Mutations in a minibinder designed against a Massilia hydrolase-domain protein

The target was a 3-keto-disaccharide hydrolase domain-containing protein from Massilia.

Target sequence: MVKLTELCSIFASVALLAGCASQGVRPFDNAGELELVSAPGIDPSTVWSRGADGVVKVSGKPAGYIATRASYVNYRMHVEWRWPGKPGNAGVLLHVASGPKDGAWPLSLQVQTKHGFAGDILPMAGAGFAEPLTTAPGAYPAIKGHTGPDSERLVGEWNSADILARDGVIEVSVNGVPQNRVSAVKPAAGRIGFQLEGVPYELRNITITPID

Starting minibinder (72 residues): MDDLEEYAEELFEQPDSPEEVLHRLNARRRASSDGARRRRLSRIMRRAAERYAREQGIDPEAWADFIMATFA

This is the structural model for those sequences.
Amino acid sequence: MVKLTELCSIFASVALLAGCASQGVRPFDNAGELELVSAPGIDPSTVWSRGADGVVKVSGKPAGYIATRASYVNYRMHVEWRWPGKPGNAGVLLHVASGPKDGAWPLSLQVQTKHGFAGDILPMAGAGFAEPLTTAPGAYPAIKGHTGPDSERLVGEWNSADILARDGVIEVSVNGVPQNRVSAVKPAAGRIGFQLEGVPYELRNITITPID
Amino acid sequence: MDDLEEYAEELFEQPDSPEEVLHRLNARRRASSDGARRRRLSRIMRRAAERYAREQGIDPEAWADFIMATFA
Repeated sequence: MVKLTELCSIFASVALLAGCASQGVRPFDNAGELELVSAPGIDPSTVWSRGADGVVKVSGKPAGYIATRASYVNYRMHVEWRWPGKPGNAGVLLHVASGPKDGAWPLSLQVQTKHGFAGDILPMAGAGFAEPLTTAPGAYPAIKGHTGPDSERLVGEWNSADILARDGVIEVSVNGVPQNRVSAVKPAAGRIGFQLEGVPYELRNITITPID
Repeated sequence: MDDLEEYAEELFEQPDSPEEVLHRLNARRRASSDGARRRRLSRIMRRAAERYAREQGIDPEAWADFIMATFA
């Protein structure tokens, strides 16, 4: 009898630990975790809304970004996006620091979600990394192109990216395929953003898991 | 006649993002050593920002003030 009671306590403790280990921040599940960074006076409800099914509809307008209030340094991130109408441009902004600067974009590292270019990494507004760009000097935007086999799905289908940021390294997989890696990233920490760049898109299943 | 006005109109006709249009205009502005030319490019950039805001149904003056403040 005593041994059975101790076994039940051990299983309950293990279940609690497993539950805690699986927790991540779900920024679109809590309206207080996000802010719109754009011109003053724009109602955020015109820019994004989360439906009961967990799908976030993003208008893509006006130019700007949706940002977490919290900053992250070492983390894993999962994101899914879809172009429900015509294909367009957007991006996941990592390590958002100062800005916006020289337009609507902040100092940050972008993981590209533009259709046809998923997994490219862009140093925005003065950000940088050790690896050479694939675009010519002076080209706008500056891009380090993805190097894996093209893994982007068709327009209308859901794409996923998995991002590991740790110790100044960012690694990106798209639809389960490793696509990009940069190191000595600057900034090394910051907020996470979602670009508004003209075309509506959808997001779902967004988690950010600090990994200290 | 005026290369800047012609260049700006060509940018407005392209299916570029509003950020790309402003970036290209600002690159010319930063390259200019002539104060009058830089001021003219600033006015063109503001016109581009206002045009975008009207297309989006947002206050053109508020948007242009916001965007222009981001440029050095």

All structures and binding effects described here are model predictions, not experimental findings.

(1) Computed for E20N, Y52V and F71R together: much weaker binding than the starting design. Binder E20 had rested against target Y140, Y52 had hydrogen-bonded to the backbone of target A63, and F71 had lain against target D102 and G103. Valine cannot make the tyrosine's side-chain hydrogen bond, and arginine replaces a flat ring with a flexible, charged chain. The variant could not be placed reliably on the target, and no single mutation could be blamed. The starting design remained the current lead.

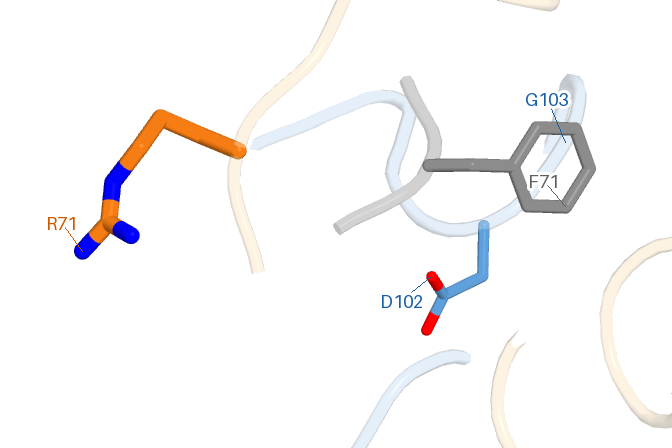
Binder F71R near target D102 and G103, with the variant overlaid on the earlier pose, the old side chain in gray, the new one in orange and target residues in blue. The close-ups each come from a single predicted structure, whose polar contacts are dashed; the discussion ignores those that don't recur across predictions.

(2) The E19V, W63V, T70I, F71M variant was expected to bind far more weakly than the current lead. Binder E19 had touched target A104 and W105 and hydrogen-bonded to the A104 backbone, while binder W63 had covered target A39, P62 and A63. Binder T70 had hydrogen-bonded to the target backbone at D102 and G103. The mutations removed polar groups and two aromatic rings, plausibly weakening several contact points at once. No dependable complex emerged, and the variant was dropped.

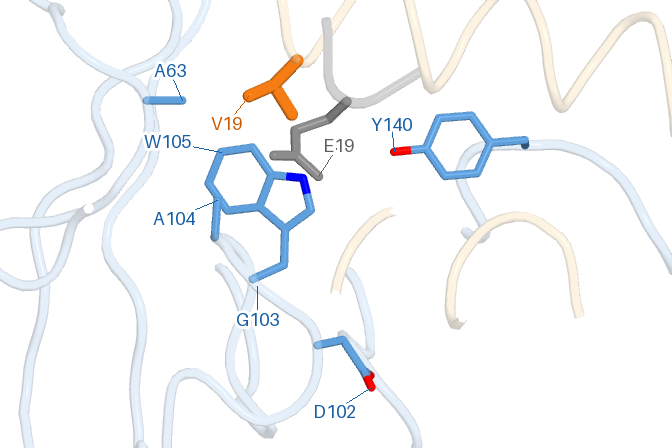
Binder E19V with target A63, D102, G103, A104, W105 and Y140.

(3) The E19R, I67F, T70S, F71Y variant showed much poorer predicted binding. E19R reversed a charge beside target A104 and W105, and I67F added bulk where the isoleucine had met target G103 and A104. Crowding there was possible, whereas T70S and F71Y were chemically mild. The binding position was too uncertain to test this explanation, and none of the mutations was kept.

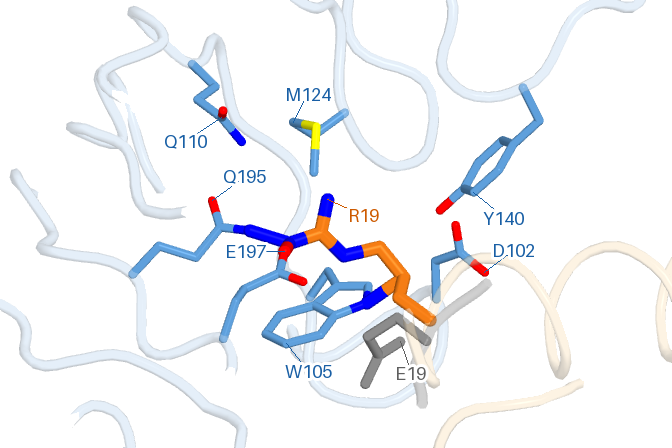
Binder E19R with target D102, W105, Y140 and E197 among the surrounding residues.

(4) Relative to the current lead, W63F with T70S was predicted to bind far worse. Both mutations lay in the binder's fourth helix and trimmed a contacting side chain: the ring facing target A39, P62 and A63 shrank, and the residue beside target P100, K101 and G103 lost a methyl group. The starting interface may have had little contact to spare, although no trustworthy pose was available to confirm this. The lead was unchanged.

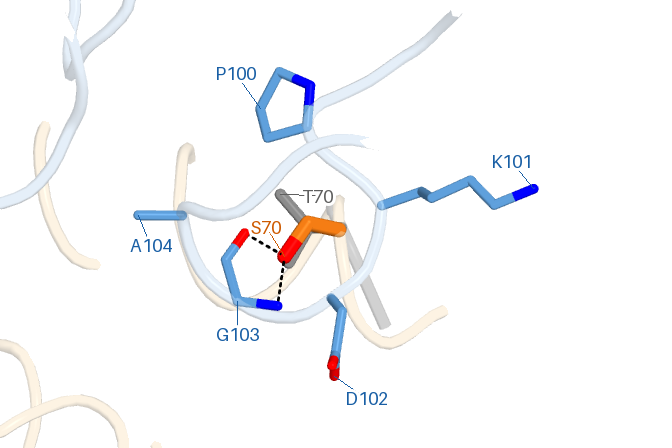
Binder T70S beside the target loop from P100 to A104.

(5) Introduced into the current lead, E6A, W63F and A72P severely impaired modelled binding. Binder E6, in the first helix, had made no persistent target contact, and the C-terminal A72 had only grazed target D102. W63F was thus the only change at a substantial contact, but its effect was not isolated. This variant also lacked a reliable pose and was discarded.

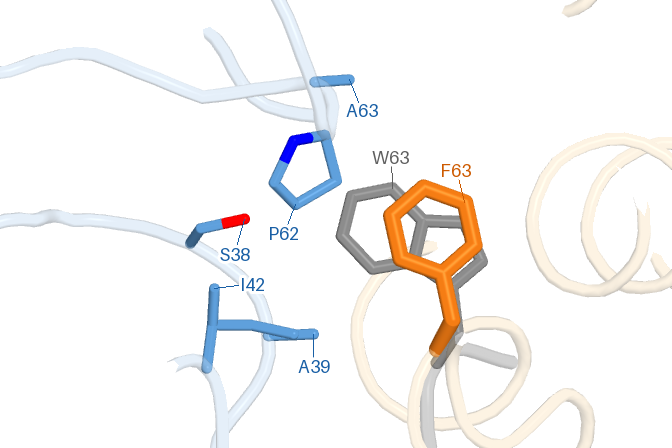
Binder W63F with target S38, A39, I42, P62 and A63.

(6) Computed for S17P with F71H: much weaker binding to the target. Binder S17, in the loop before the second helix, had no lasting contact, though proline could have restricted that loop's shape. Histidine put a smaller, more polar ring where F71 had met target D102 and G103. Either might have mattered, since the model settled on no credible complex. The starting design stayed in place.

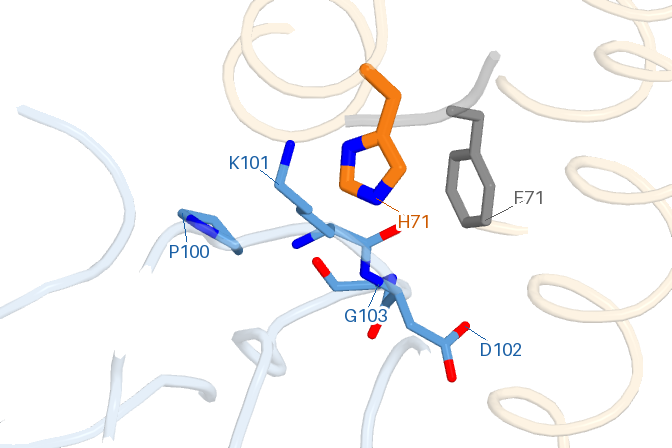
Binder F71H with target P100, K101, D102 and G103.

(7) The E19M, W63F, A72P variant was expected to bind more strongly than the current lead. Binder M19 gave up the glutamate's hydrogen bond but spread across target A63, G103, A104 and W105, a largely nonpolar patch suited to a flexible, uncharged side chain. Binder F63 retained only target A63, and P72 brushed target K101 and D102. Elsewhere, binder S17 and H23 gained hydrogen bonds to target E197 and the D102 backbone, respectively, while the fourth helix lost some packing. Variant 5 had also carried W63F and A72P, so methionine was the likeliest source of the gain, although that variant differed at position 6 too. All three mutations were carried forward in the new lead.

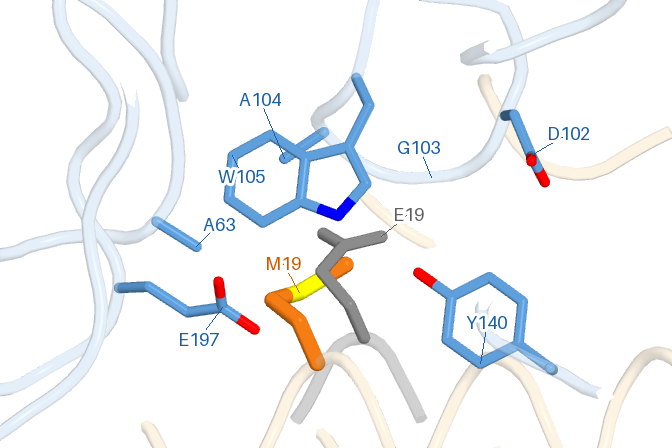
Binder E19M with target A63, G103, A104, W105 and neighboring residues.

(8) The H23D, F71Y variant showed far poorer predicted binding. Binder H23, in the second helix, had nestled among target D102, W105 and Y140, hydrogen-bonding to D102 and Y140. Aspartate kept contact with Y140 and hydrogen-bonded to W105, but lost D102 and brought a negative charge close to target E197. The binder shifted, and its M19 separated from target G103 and A104. Because binder Y71 preserved the phenylalanine's contacts, the lost histidine interactions and charge repulsion seemed the more likely causes. Neither mutation was retained.

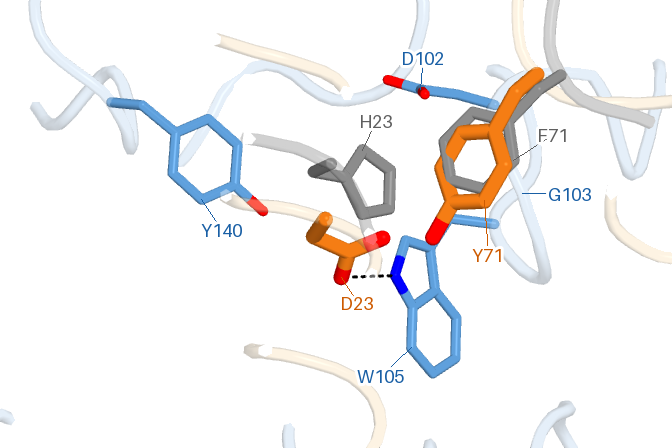
Binder H23D and F71Y with target D102, G103, W105 and Y140.

(9) Relative to the current lead, the combination of P15L, F63Y, D65A and P72A was predicted to bind worse. Binder positions 15 and 65 had no regular target contact before or after mutation. Binder Y63 touched target A39 instead of A63, and restoring alanine at position 72 removed the light contact with target K101 and D102. Binder F66 also lost target A104, and T70 lost a backbone-to-backbone hydrogen bond with target G103. This suggested a looser fit of the fourth helix, and variant 7 remained the lead.

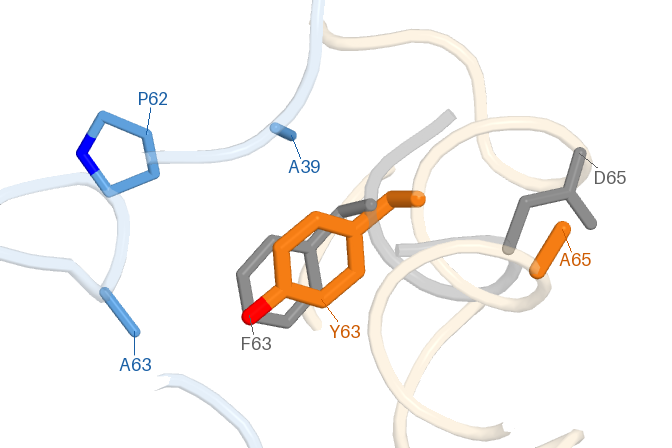
Binder F63Y and D65A with target A39, P62 and A63.

(10) Swapped into the current lead, M19V and E20H impaired modelled binding. The short, branched valine reached only target W105, giving up A63, G103 and A104. Binder H20 stayed against target Y140 and replaced the glutamate's unfavorable approach to target E197 with a hydrogen bond, while binder I67 gained contact with target G103. These apparent benefits were presumably outweighed by the loss of methionine's reach. The pair was not adopted.

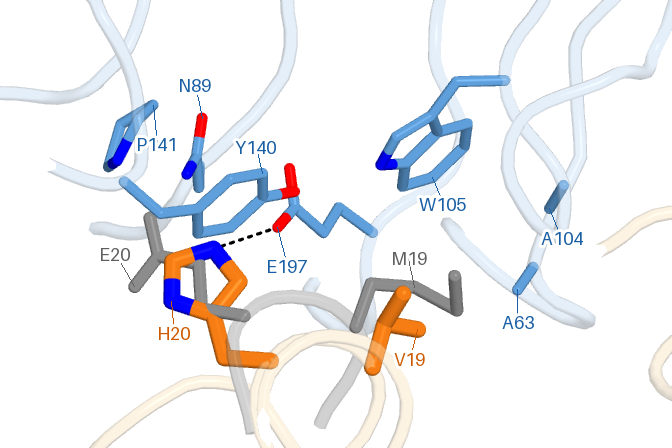
Binder M19V and E20H with target A63, A104, W105, Y140 and E197.

(11) Computed for Q56M, A62L, F66L and F71A: much weaker binding than the current lead. Binder Q56 had touched target K61, and binder A62 had skimmed target A39 and P40, where leucine might not fit. Binder F66 had spanned target S38, A39, P100 and A104. Removing its ring along with that of F71 probably stripped much of the contact surface from the binder's C-terminal end. With no reliable placement, the contributions could not be separated, and the lead stood.

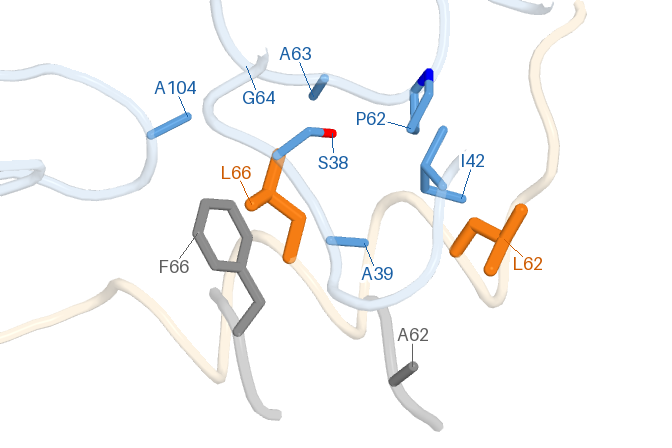
Binder F66L and A62L with target S38, A39, I42, P62, A63 and A104.

(12) The I58M, A62G, F63M, F71S variant was expected to bind far more weakly than the current lead. Binder I58, in the loop before the fourth helix, had lain against target P62, and binder F63 against target A63. The mutations again removed two aromatic rings, and glycine could have destabilized the helix. These explanations remained tentative because the modelled complex was unreliable. The variant was set aside.

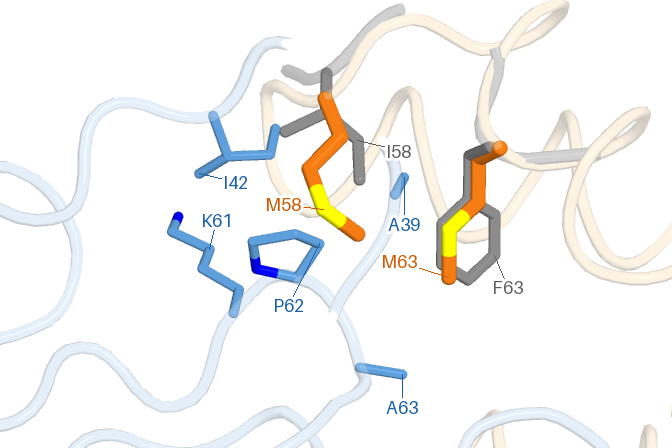
Binder F63M and I58M, overlaid on the earlier pose, with target A39, I42, K61, P62 and A63.

(13) The F66W, T70S variant showed better predicted binding. Binder W66 kept the contacts with target S38, A39, P100 and A104, extended to P40, and hydrogen-bonded to the S38 backbone. Tryptophan offers both a broader ring and an NH donor, which appeared to suit this loop surface. Binder S70 added contact with target K101 and kept hydrogen bonds to D102 and G103, though the backbone-to-backbone bond to G103 was lost. Binder H23 traded its bond to the target D102 backbone for one to W105, and M19 lost target G103 and A104. T70S had also appeared in variants 3 and 4, so tryptophan was the more plausible driver, without being tested alone. Both mutations entered the new lead.

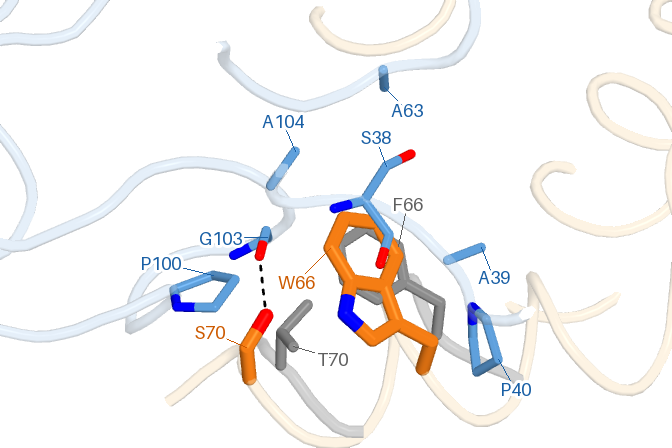
Binder F66W and T70S with target S38, A39, P40, P100, G103 and A104.

(14) Relative to the current lead, R46E, E61A and W66R together were predicted to bind far worse. Binder R46 and E61 had made no sustained target contact, although changing their charges could have affected the binder's own fold. Arginine at position 66 can donate hydrogen bonds, but would poorly replace a broad ring among the target's alanines and prolines. No convincing pose was obtained, and variant 13 remained the lead.

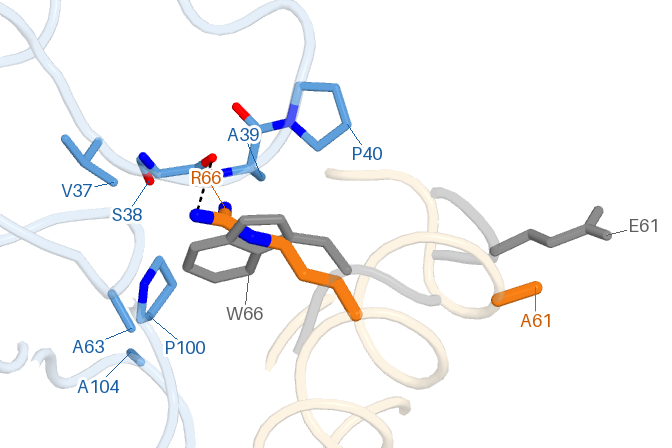
Binder W66R and E61A with target S38, A39, P40, P100 and A104.

(15) Introduced into the current lead, E6A, P18G, S33T and I58V boosted modelled binding. Binder positions 6, 18 and 33 had no consistent target contact in either design, and V58 met target I42 and P62 just as isoleucine had. Binder M19 regained target G103 and A104, and Q56 gained target P62, while Y52 lost its hydrogen bond to the target A63 backbone. Glycine at position 18 may have let the adjacent methionine settle, but the mutated residues' own contacts did not explain the gain. All four mutations were kept.

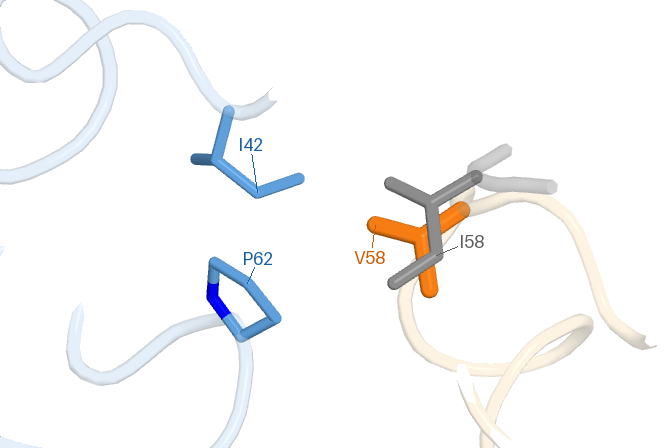
Binder I58V with target I42 and P62.

Variant 15 was the best design overall, with a confidently modelled interface and much better predicted binding than the start. It carried E6A, P18G, E19M, S33T, I58V, W63F, F66W, T70S and A72P.

Final sequence: MDDLEAYAEELFEQPDSGMEVLHRLNARRRASTDGARRRRLSRIMRRAAERYAREQGVDPEAFADWIMASFP

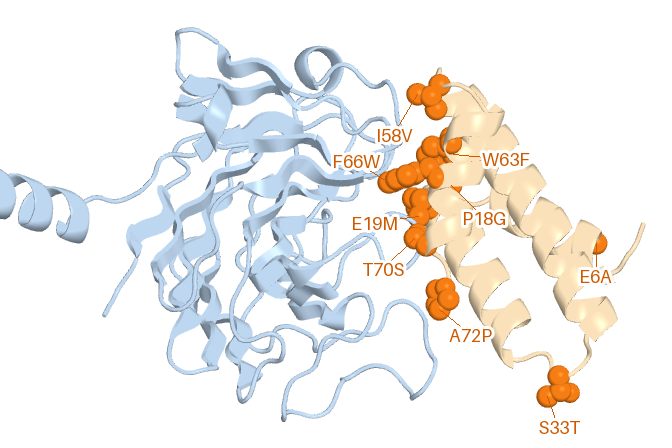
The final complex, with the target in pale blue, the binder in pale orange and side chains that differ from the start as orange spheres.

Against this loop-rich target surface, the predictions favored a long, nonpolar methionine at binder position 19, covering target A63, G103, A104 and W105. They also favored tryptophan at 66, bridging the target S38–P40 stretch to P100 and A104 while hydrogen-bonding to the backbone. Histidine at 23 suited target D102, W105 and Y140, and serine or threonine at 70 sat well against the target D102–G103 backbone. Nonpolar support came from binder V58 at target I42 and P62, F63 at A39 and A63, and I67 and F71 around G103. Polar contacts completed the final interface, with binder D16 forming a salt bridge to target K114, S17 hydrogen-bonding to target E197, and Q56 to the target A63 backbone.

The predictions disfavored variants with valine or arginine at binder position 19, aspartate at 23 near target E197, or a nonaromatic residue at 63 or 66. Every variant that replaced F71 also fared much worse. These preferences were inferred from combined mutations, and context mattered: W63F and T70S appeared in improved designs only when M19 was present.